Nanobody edits against a Streptomycetaceae phosphopantetheine binding protein

The target was a phosphopantetheine binding protein from Streptomycetaceae, possibly a single domain of it. The site comprised an N-terminal helix, the ends of two later helices and the adjoining loops.

Target sequence: MIFELSQRILEDVRAAWGDVFGAAPADPERDFFDCGGNSLLAIRLQQAVLVRTGAALSIAELLRHRTVAAQAAHIADAATAGPGPDPAPAPNTDPGPDSAPPVEL

Starting nanobody (VHH): QVQLVESGGGLVQAGGSLRLSCAASGFTVGVLAMGWYRQAPGKQRELVAAIYGDGSTKYADFVEGRFTISRGNAKNTVYLQMNSLSVEDTAVYYCATGGLFSPDEDYIYWGQGTQVTVSS

Predicted structure:
């Protein structure tokens, strides 16, 4: 099961690179910059990886793990490491389902 | 191994509420996208709600603000709070992870489902 999850993450990351570059690189070890990557495409890749995997990688993480294989491995390691640290919560301040007025800040 | 176990389904009167839970094992909630799908008899499975690793959420249009997806990372569990239920919400509800918005369902991990039945 863990290796199957890792394989599915790899396929999803590969698809995210395909969204950005028009075709996924045949070699999963090919470097982002060798594919023609730049700072705009890194932002697009960040969003494509989020949509395809759900993983919220920073630009720094993407640039540390600059291949399909390396990004997939990084996501798989995080997804199988046990309870991971919560990232700083997005502005998710939902106090629960109701119609109560918003709390003043 | 990856396992998703749904619970919290049952019979409820129209206008009522249910809270579904999805206990995950073999991976960490909060990294991959997770969501809820539903399938009524004779219909295609459809996305209900998703939660991403950054905590952002997406809901199908038919939810109309009635459902809330959330997660408890310490409990490795995803929830669906369903309020103001109607007969049209009757379906088997599935927890899912992986490429939730991919057209290729072969890459989505599914639970076994929990039945929600809304009586008039």
């Amino acid at each position: 099961m863990i290796f199957e999850l890792s394989q599915r993450i790899l396929e999803d990351v590969r698809a995210a690179w395909g969204d950005v570059f028009g075709a996924a690189p045949a070699d999963p070890e090919r470097d982002f910059f060798d594919c023609g990557g730049n700072s705009l495409l890194a932002i697009r890749l960040q969003q494509a990886v989020l949509v395809r995997t759900g993983a919220a990688l920073s630009i720094a993480e993407l640039l540390r793990h600059r291949t399909v294989a390396a990004q997939a491995a990084h996501i798989a390691d995080a997804a199988t490491a046990g309870p991971g640290p919560d990232p700083a919560p997005a502005p998710n301040t939902d106090p629960g389902p109701d119609s109560a007025p918003p709390v003043e800040l | 191994q990856v396992q998703l176990v749904e619970s919290g389904g049952g019979l409820v009167q129209a206008g009522g509420s249910l809270r579904l839970s999805c206990a995950a094992s073999g991976f960490t909630v909060g990294v991959l996208a997770m969501g809820w799908y539903r399938q009524a008899p004779g219909k295609q499975r459809e996305l209900v709600a998703a939660i991403y690793g950054d905590g952002s959420t997406k809901y199908a249009d038919f939810v109309e603000g009635r459902f809330t997806i959330s997660r408890g990372n310490a409990k490795n569990t995803v929830y669906l709070q369903m309020n103001s239920l109607s007969v049209e919400d009757t379906a088997v509800y599935y927890c899912a992870t992986g490429g939730l918005f991919s057209p290729d369902e072969d890459y989505i991990y599914w639970g076994q489902g929990t039945q929600v039945t809304v009586s008039s």

All structures and binding effects described here were predicted by computation, and none was measured. Numbering is sequential along each chain and follows no antibody scheme. Each round edited the binder and was compared with the baseline, the best design up to that point.

In the starting model, the binder's CDR1 residues T28, V31 and A33 formed backbone-to-backbone hydrogen bonds with target A79, A55 and T53, respectively, and CDR2 G53 paired likewise with target G54. Binder V31 and L32 lay against nonpolar helical surface, while binder V2, F27 and Y109 gathered around target L5.

Round 1. V31F+I108G lowered predicted affinity sharply. Binder V31 had rested against target A78 and A79, whereas I108 in CDR3 only grazed target R8. The variant could not be placed reliably on the target. A phenyl ring may have been too large where the backbones met, although glycine could also have loosened CDR3.

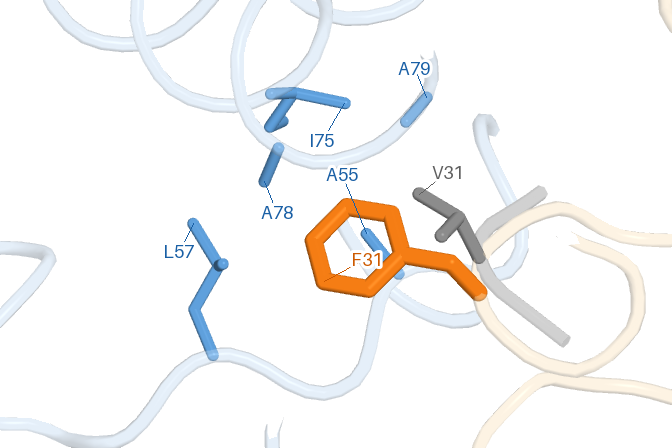
V31F near target A55, A78 and A79, with the old side chain gray, the new one orange and target residues blue. In every panel, a dashed line is a polar contact in that particular model; only those that persist from model to model count as bonds in the text.

Round 2. T28N+Y107S was predicted to be advantageous and became the baseline. In a shifted pose, binder N28 kept the backbone pairing with target A79 and hydrogen-bonded to the backbone of A78 and A81, where threonine had reached A79 and G82. Binder S107 gave up the tyrosine's contacts with target R8 and E11, and binder Y109 stopped packing against target E4. The longer amide plausibly suited the exposed backbone at this helix end, but neither edit was tested alone.

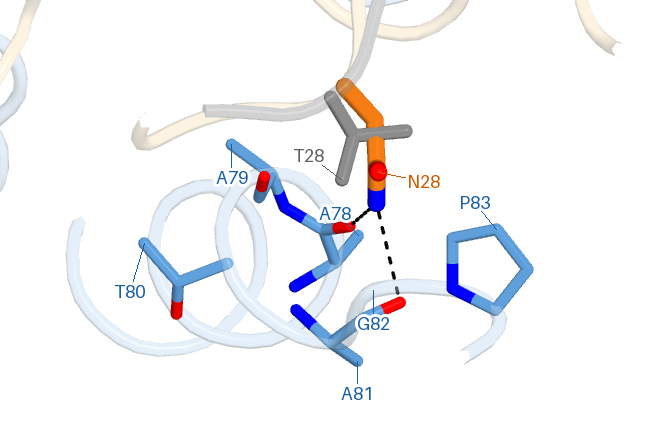
T28N beside target A78, A79, A81 and G82, with the old binder laid onto the new pose.

Round 3. With N28D+Y52D, predicted affinity fell steeply. No dependable pose emerged. Aspartate lacks the amide donor that binder N28 could offer to target backbone carbonyls, and in CDR2 it replaced a ring that had lain against target L50 and G54. Either loss could have been responsible.

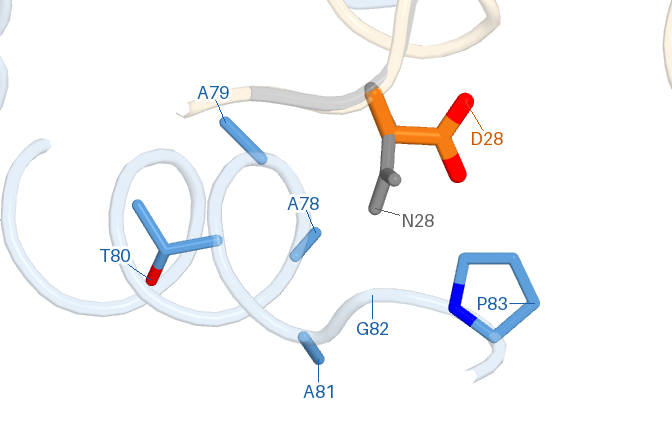
N28D near target A78, A79 and A81, with the variant laid onto the earlier pose.

Round 4. Predicted affinity rose with F101Y+D106H, and both CDR3 edits were carried forward. Binder F101 had made no lasting contact, but Y101 settled against target V51 and R52. Binder H106 formed a backbone hydrogen bond to target R8, which aspartate had only brushed. A ring with a polar tip may have suited the partly nonpolar, partly charged helix end, though the gain could have come from either position.

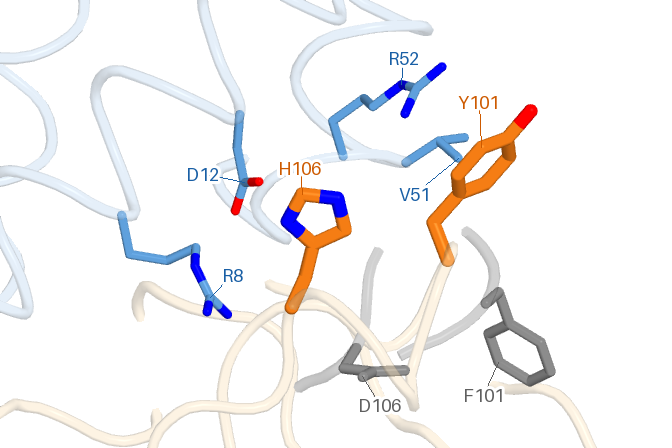
F101Y+D106H with target R8, D12, V51 and R52.

Round 5. I108N+Y109F raised predicted affinity and entered the baseline. Binder F109 lost the tyrosine's hydrogen bond to the target L5 backbone but extended its packing from L5 to E4 and R8. Binder N108 made no persistent contact, where isoleucine had skimmed target R8, and binder H106 lost its bond to that arginine. Broader packing by the ring may have outweighed the lost bonds.

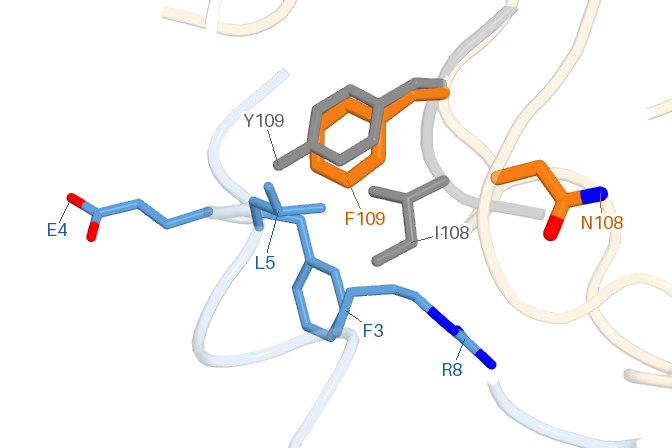
I108N+Y109F with target F3, E4, L5 and R8, the old binder superimposed on the new pose.

Round 6. V31W+L32Y was predicted to be severely damaging. Binder V31 had fitted against target A78 and A79, and binder L32 against target L5, I9 and A79. With aromatic residues at both positions, the model found no convincing arrangement, suggesting that the nonpolar surface between these helices had little spare room.

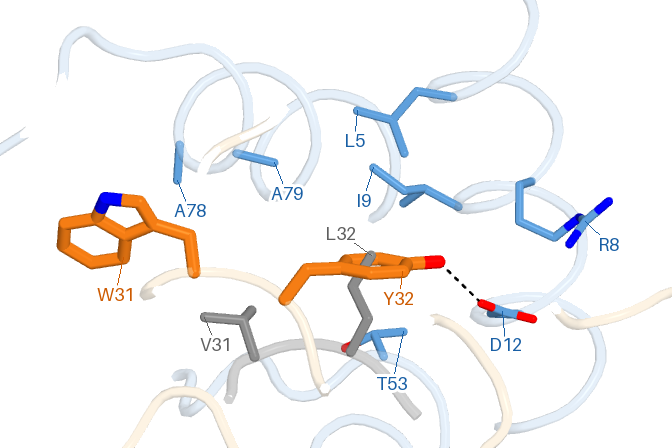
V31W+L32Y among target L5, I9, A78 and A79.

Round 7. G53Y+S107A caused a large fall in predicted affinity. The binder's placement became uncertain. Its G53 had paired with the backbone of target G54, a close approach that a tyrosine side chain could obstruct. Binder S107 had touched target R8 only lightly, making it the less likely cause.

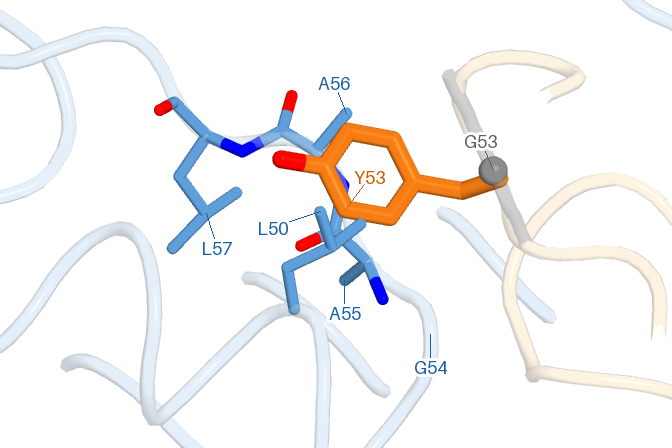
G53Y near target L50, G54, A55 and A56, with the variant laid onto the earlier pose.

Round 8. Predicted affinity dropped sharply with Y52R+D54I. Binder R52 lay against target L50 and G54, where tyrosine had covered L50 and V51, and binder I54 added target A56 to the aspartate's contact with L50. However, the pose moved, and binder N28 lost its bond to target A78 and its packing against A79. The new CDR2 contacts may have come at the expense of CDR1.

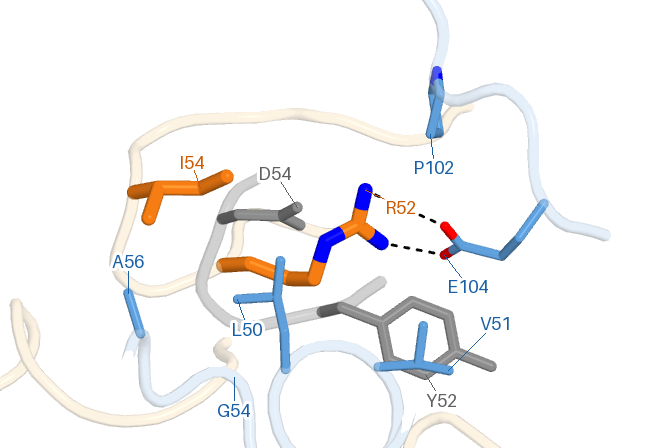
Y52R+D54I with target L50, V51, G54 and A56.

Round 9. A33T+S107D was predicted to be strongly damaging. Binder T33 retained alanine's backbone pairing with target T53 and added hydrogen bonds to the backbone of T53 and G54. Binder D107 turned a glancing contact with target R8 into a backbone hydrogen bond. The pose shifted and binder F109 came away from target R8, but these contacts did not readily explain so large a loss.

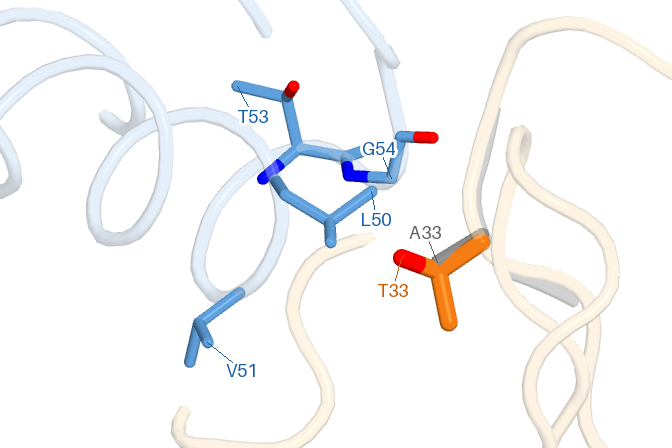
A33T beside target L50, V51, T53 and G54.

Round 10. V31F+D54Y left predicted affinity far below the baseline. The rings replaced binder side chains that had met target A78 and A79 (V31) and target L50 (D54), and no reliable complex was obtained. V31F had now given this result with different partner edits, which strengthened the case for crowding at that position without proving it.

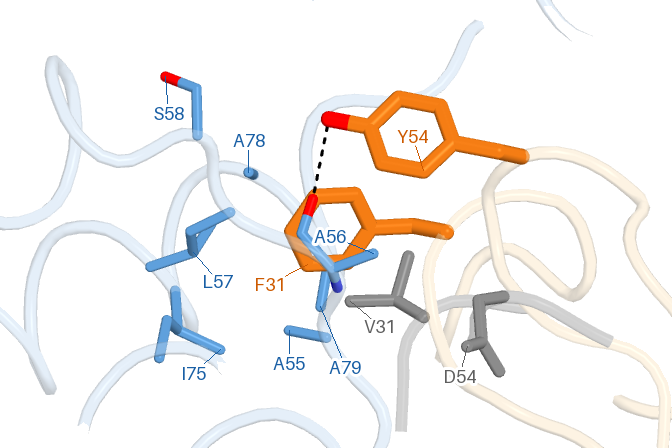
V31F+D54Y near target A55, A56, A78 and A79.

Round 11. Predicted affinity fell with G26I+S102Q. Binder G26 had made only faint contact with target L5 and T80, whereas I26 leaned on target M1 and I2 in an altered pose. Binder position 102 had no stable contact before or after. Packing against a probably mobile chain end may have been poor compensation for losing glycine's backbone freedom.

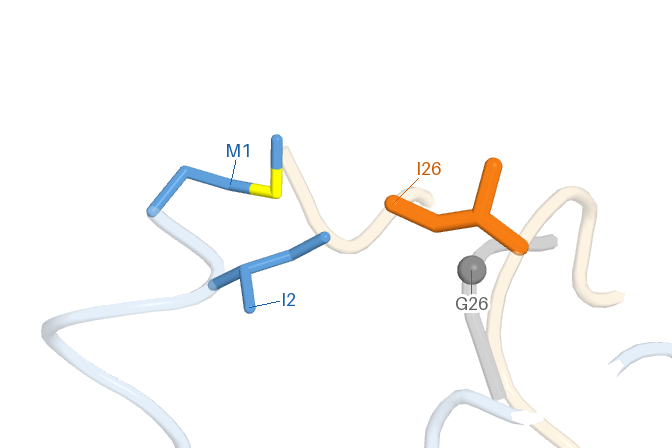
G26I with target M1 and I2, the old binder laid onto the new pose.

Round 12. K58Y+Y59K was predicted to be advantageous and was retained. Neither CDR2 position held a consistent target contact in either design. The pose shifted, however, so that binder T97 and N108 hydrogen-bonded to target R8 and binder P103 packed against it, while binder F109 lost its own packing there. The benefit therefore appeared indirect, and the contacts did not show how the edits produced the shift.

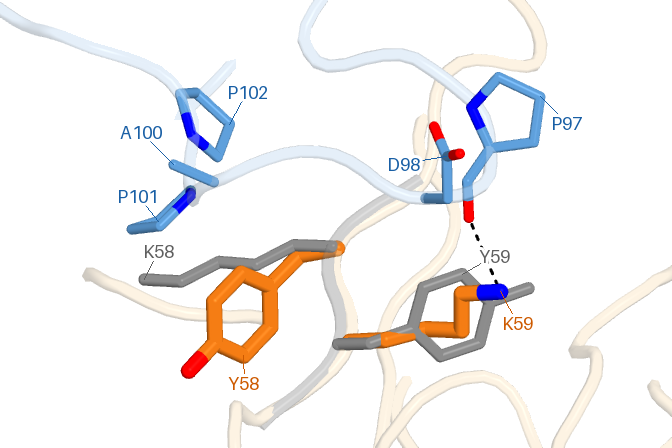
K58Y+Y59K with target P97, D98, A100, P101 and P102, the old binder superimposed on the new pose.

Round 13. L32V+N108D greatly reduced predicted affinity. The shorter binder V32 only skimmed the surface where leucine had packed against target L5, I9 and A79. Binder D108 converted a hydrogen bond with target R8 into a salt bridge, but the pose changed and binder T97, P103 and S107 lost their interactions with that arginine. Neither the charge pair nor new packing by binder Y52 on target G54 and binder F109 on target F3 appeared to make up the loss.

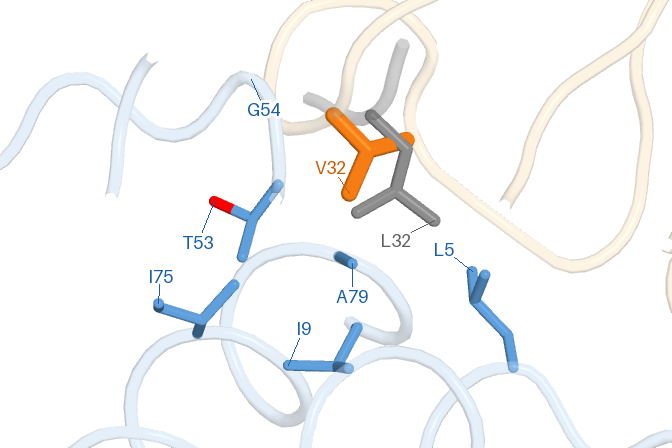
L32V among target L5, I9, T53, G54 and A79.

Round 14. A steep fall in predicted affinity followed G30I+S107I. Binder I30, like glycine, had no sustained target contact. Binder I107 lost serine's backbone hydrogen bond to target R8, and although binder H106 gained such a bond in the shifted pose, T97 and P103 let go of the arginine. A disturbed CDR3 or a stiffer CDR1 could each have contributed.

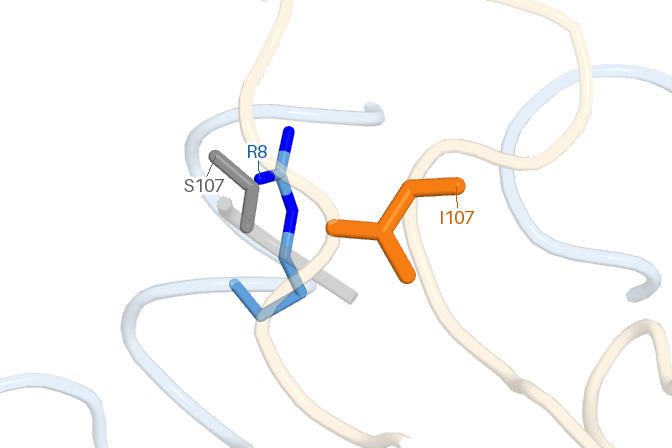
S107I beside target R8, with the old binder laid onto the new pose.

Round 15. Y101R+N108S was predicted to be damaging. Binder R101 still lay against target V51, as tyrosine had, but binder S108 did not keep asparagine's hydrogen bond to target R8. As the pose moved, binder F109 returned to the arginine and T97 and P103 lost their hold on it. Serine may have been too short to support the baseline arrangement.

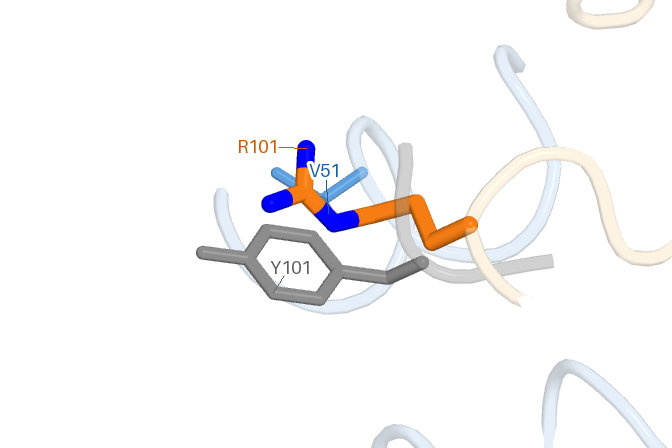
Y101R beside target V51, with the old binder laid onto the new pose.

Round 16. N28M+V31K lowered predicted affinity. In a displaced pose, binder M28 kept only the backbone pairing with target A79, losing asparagine's bonds to A78 and A81. Binder K31 still touched target A79 but lacked valine's packing against A78 and backbone pairing with A55. Both long, flexible side chains seemed to fit this helix end less closely.

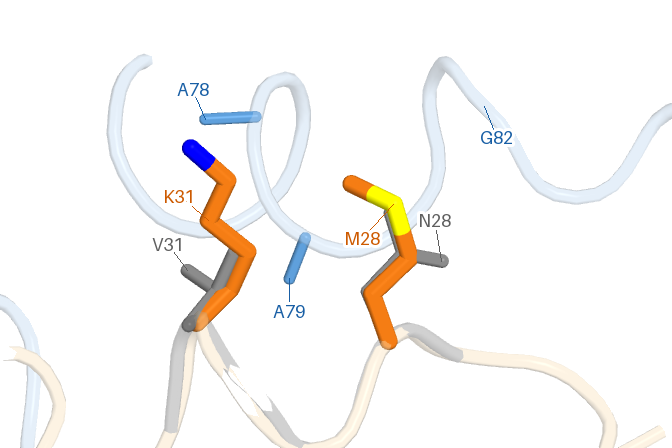
N28M+V31K with target A78, A79 and G82, the old binder superimposed on the new pose.

Round 17. G30P+S56Y was predicted to be highly damaging. No trustworthy pose remained, although binder G30 had made no regular contact and binder S56 had only brushed target L50. Lost contacts at these positions thus explained little. Proline may have distorted CDR1, or tyrosine may have crowded CDR2.

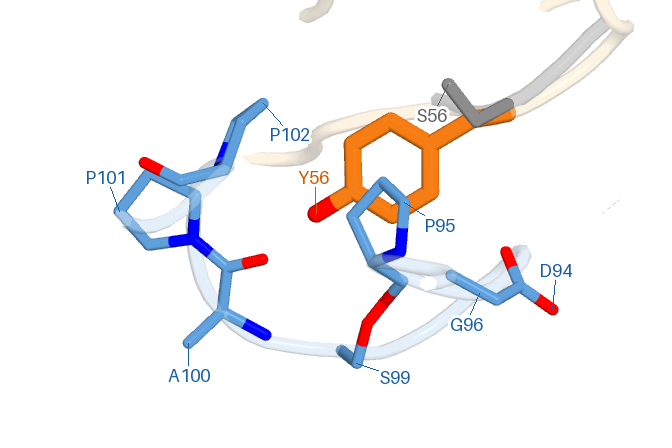
S56Y with target D94, P95, G96 and S99 to P102, the variant laid onto the earlier pose.

Round 18. With N28T+L100F, predicted affinity fell by a wide margin. Restoring binder T28 kept hydrogen bonding to target A79 but removed the bonds to A78 and A81. Neither residue at binder position 100 engaged the target steadily. The pose shifted, and binder F109 replaced T97 and P103 at target R8. The result was consistent with a preference for asparagine at position 28, though L100F may have shared responsibility.

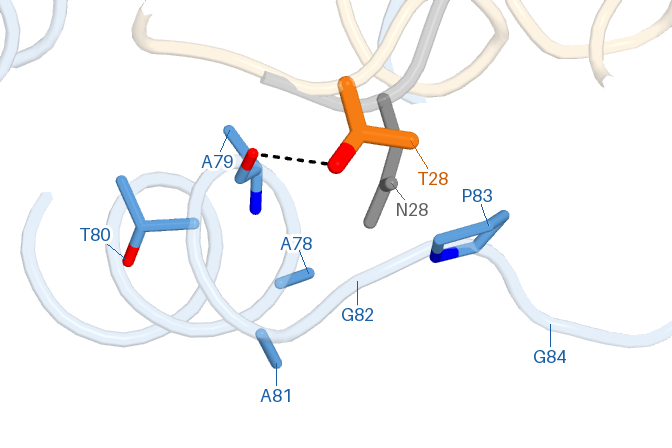
N28T beside target A78, A79, T80, A81 and G82.

The best design was the baseline established in round 12, carrying T28N+K58Y+Y59K+F101Y+D106H+Y107S+I108N+Y109F. Its predicted affinity was far above that of the starting nanobody, and its interface was modelled with confidence.

Final sequence: QVQLVESGGGLVQAGGSLRLSCAASGFNVGVLAMGWYRQAPGKQRELVAAIYGDGSTYKADFVEGRFTISRGNAKNTVYLQMNSLSVEDTAVYYCATGGLYSPDEHSNFWGQGTQVTVSS

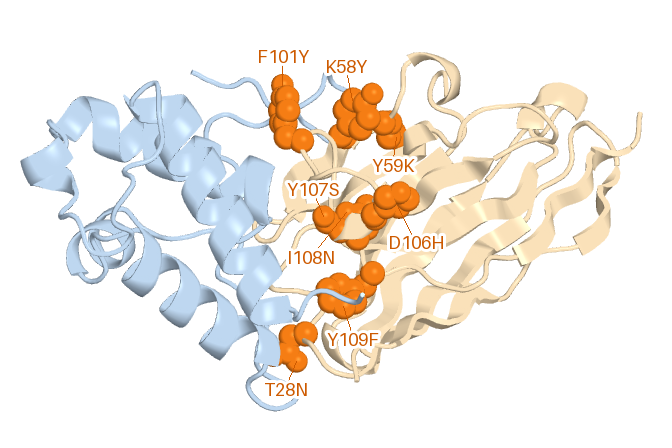
The final complex, with the target pale blue, the binder pale orange and side chains that differ from the start as orange spheres.

Because edits always came in pairs, preferences at single positions remained inferences. The predictions favored a binder whose CDR1 and CDR2 backbone paired closely with target T53 to A55 and with A79. In the binder, this went with an amide at 28 for the backbone of target A78 and A81, compact valine at 31, leucine at 32 to reach target L5, I9 and A79, and small residues at 33 and 53. Binder Y52, D54 and Y101 covered the target's L50 and V51 patch, while binder V2, F27 and F109 supplied nonpolar packing around target L5. At target R8, the favored arrangement combined neutral hydrogen-bonding side chains at binder 97 and 108, the backbone of S107 and packing by P103.

The predictions disfavored bulky residues at binder 31 and 53, a shorter or aromatic residue at 32, charged residues at 52, and replacement of N28 or G30. An added hydrogen bond, salt bridge or nonpolar contact was no assurance of higher predicted affinity, particularly when the binder also lost part of its hold on target A78, A79 or R8.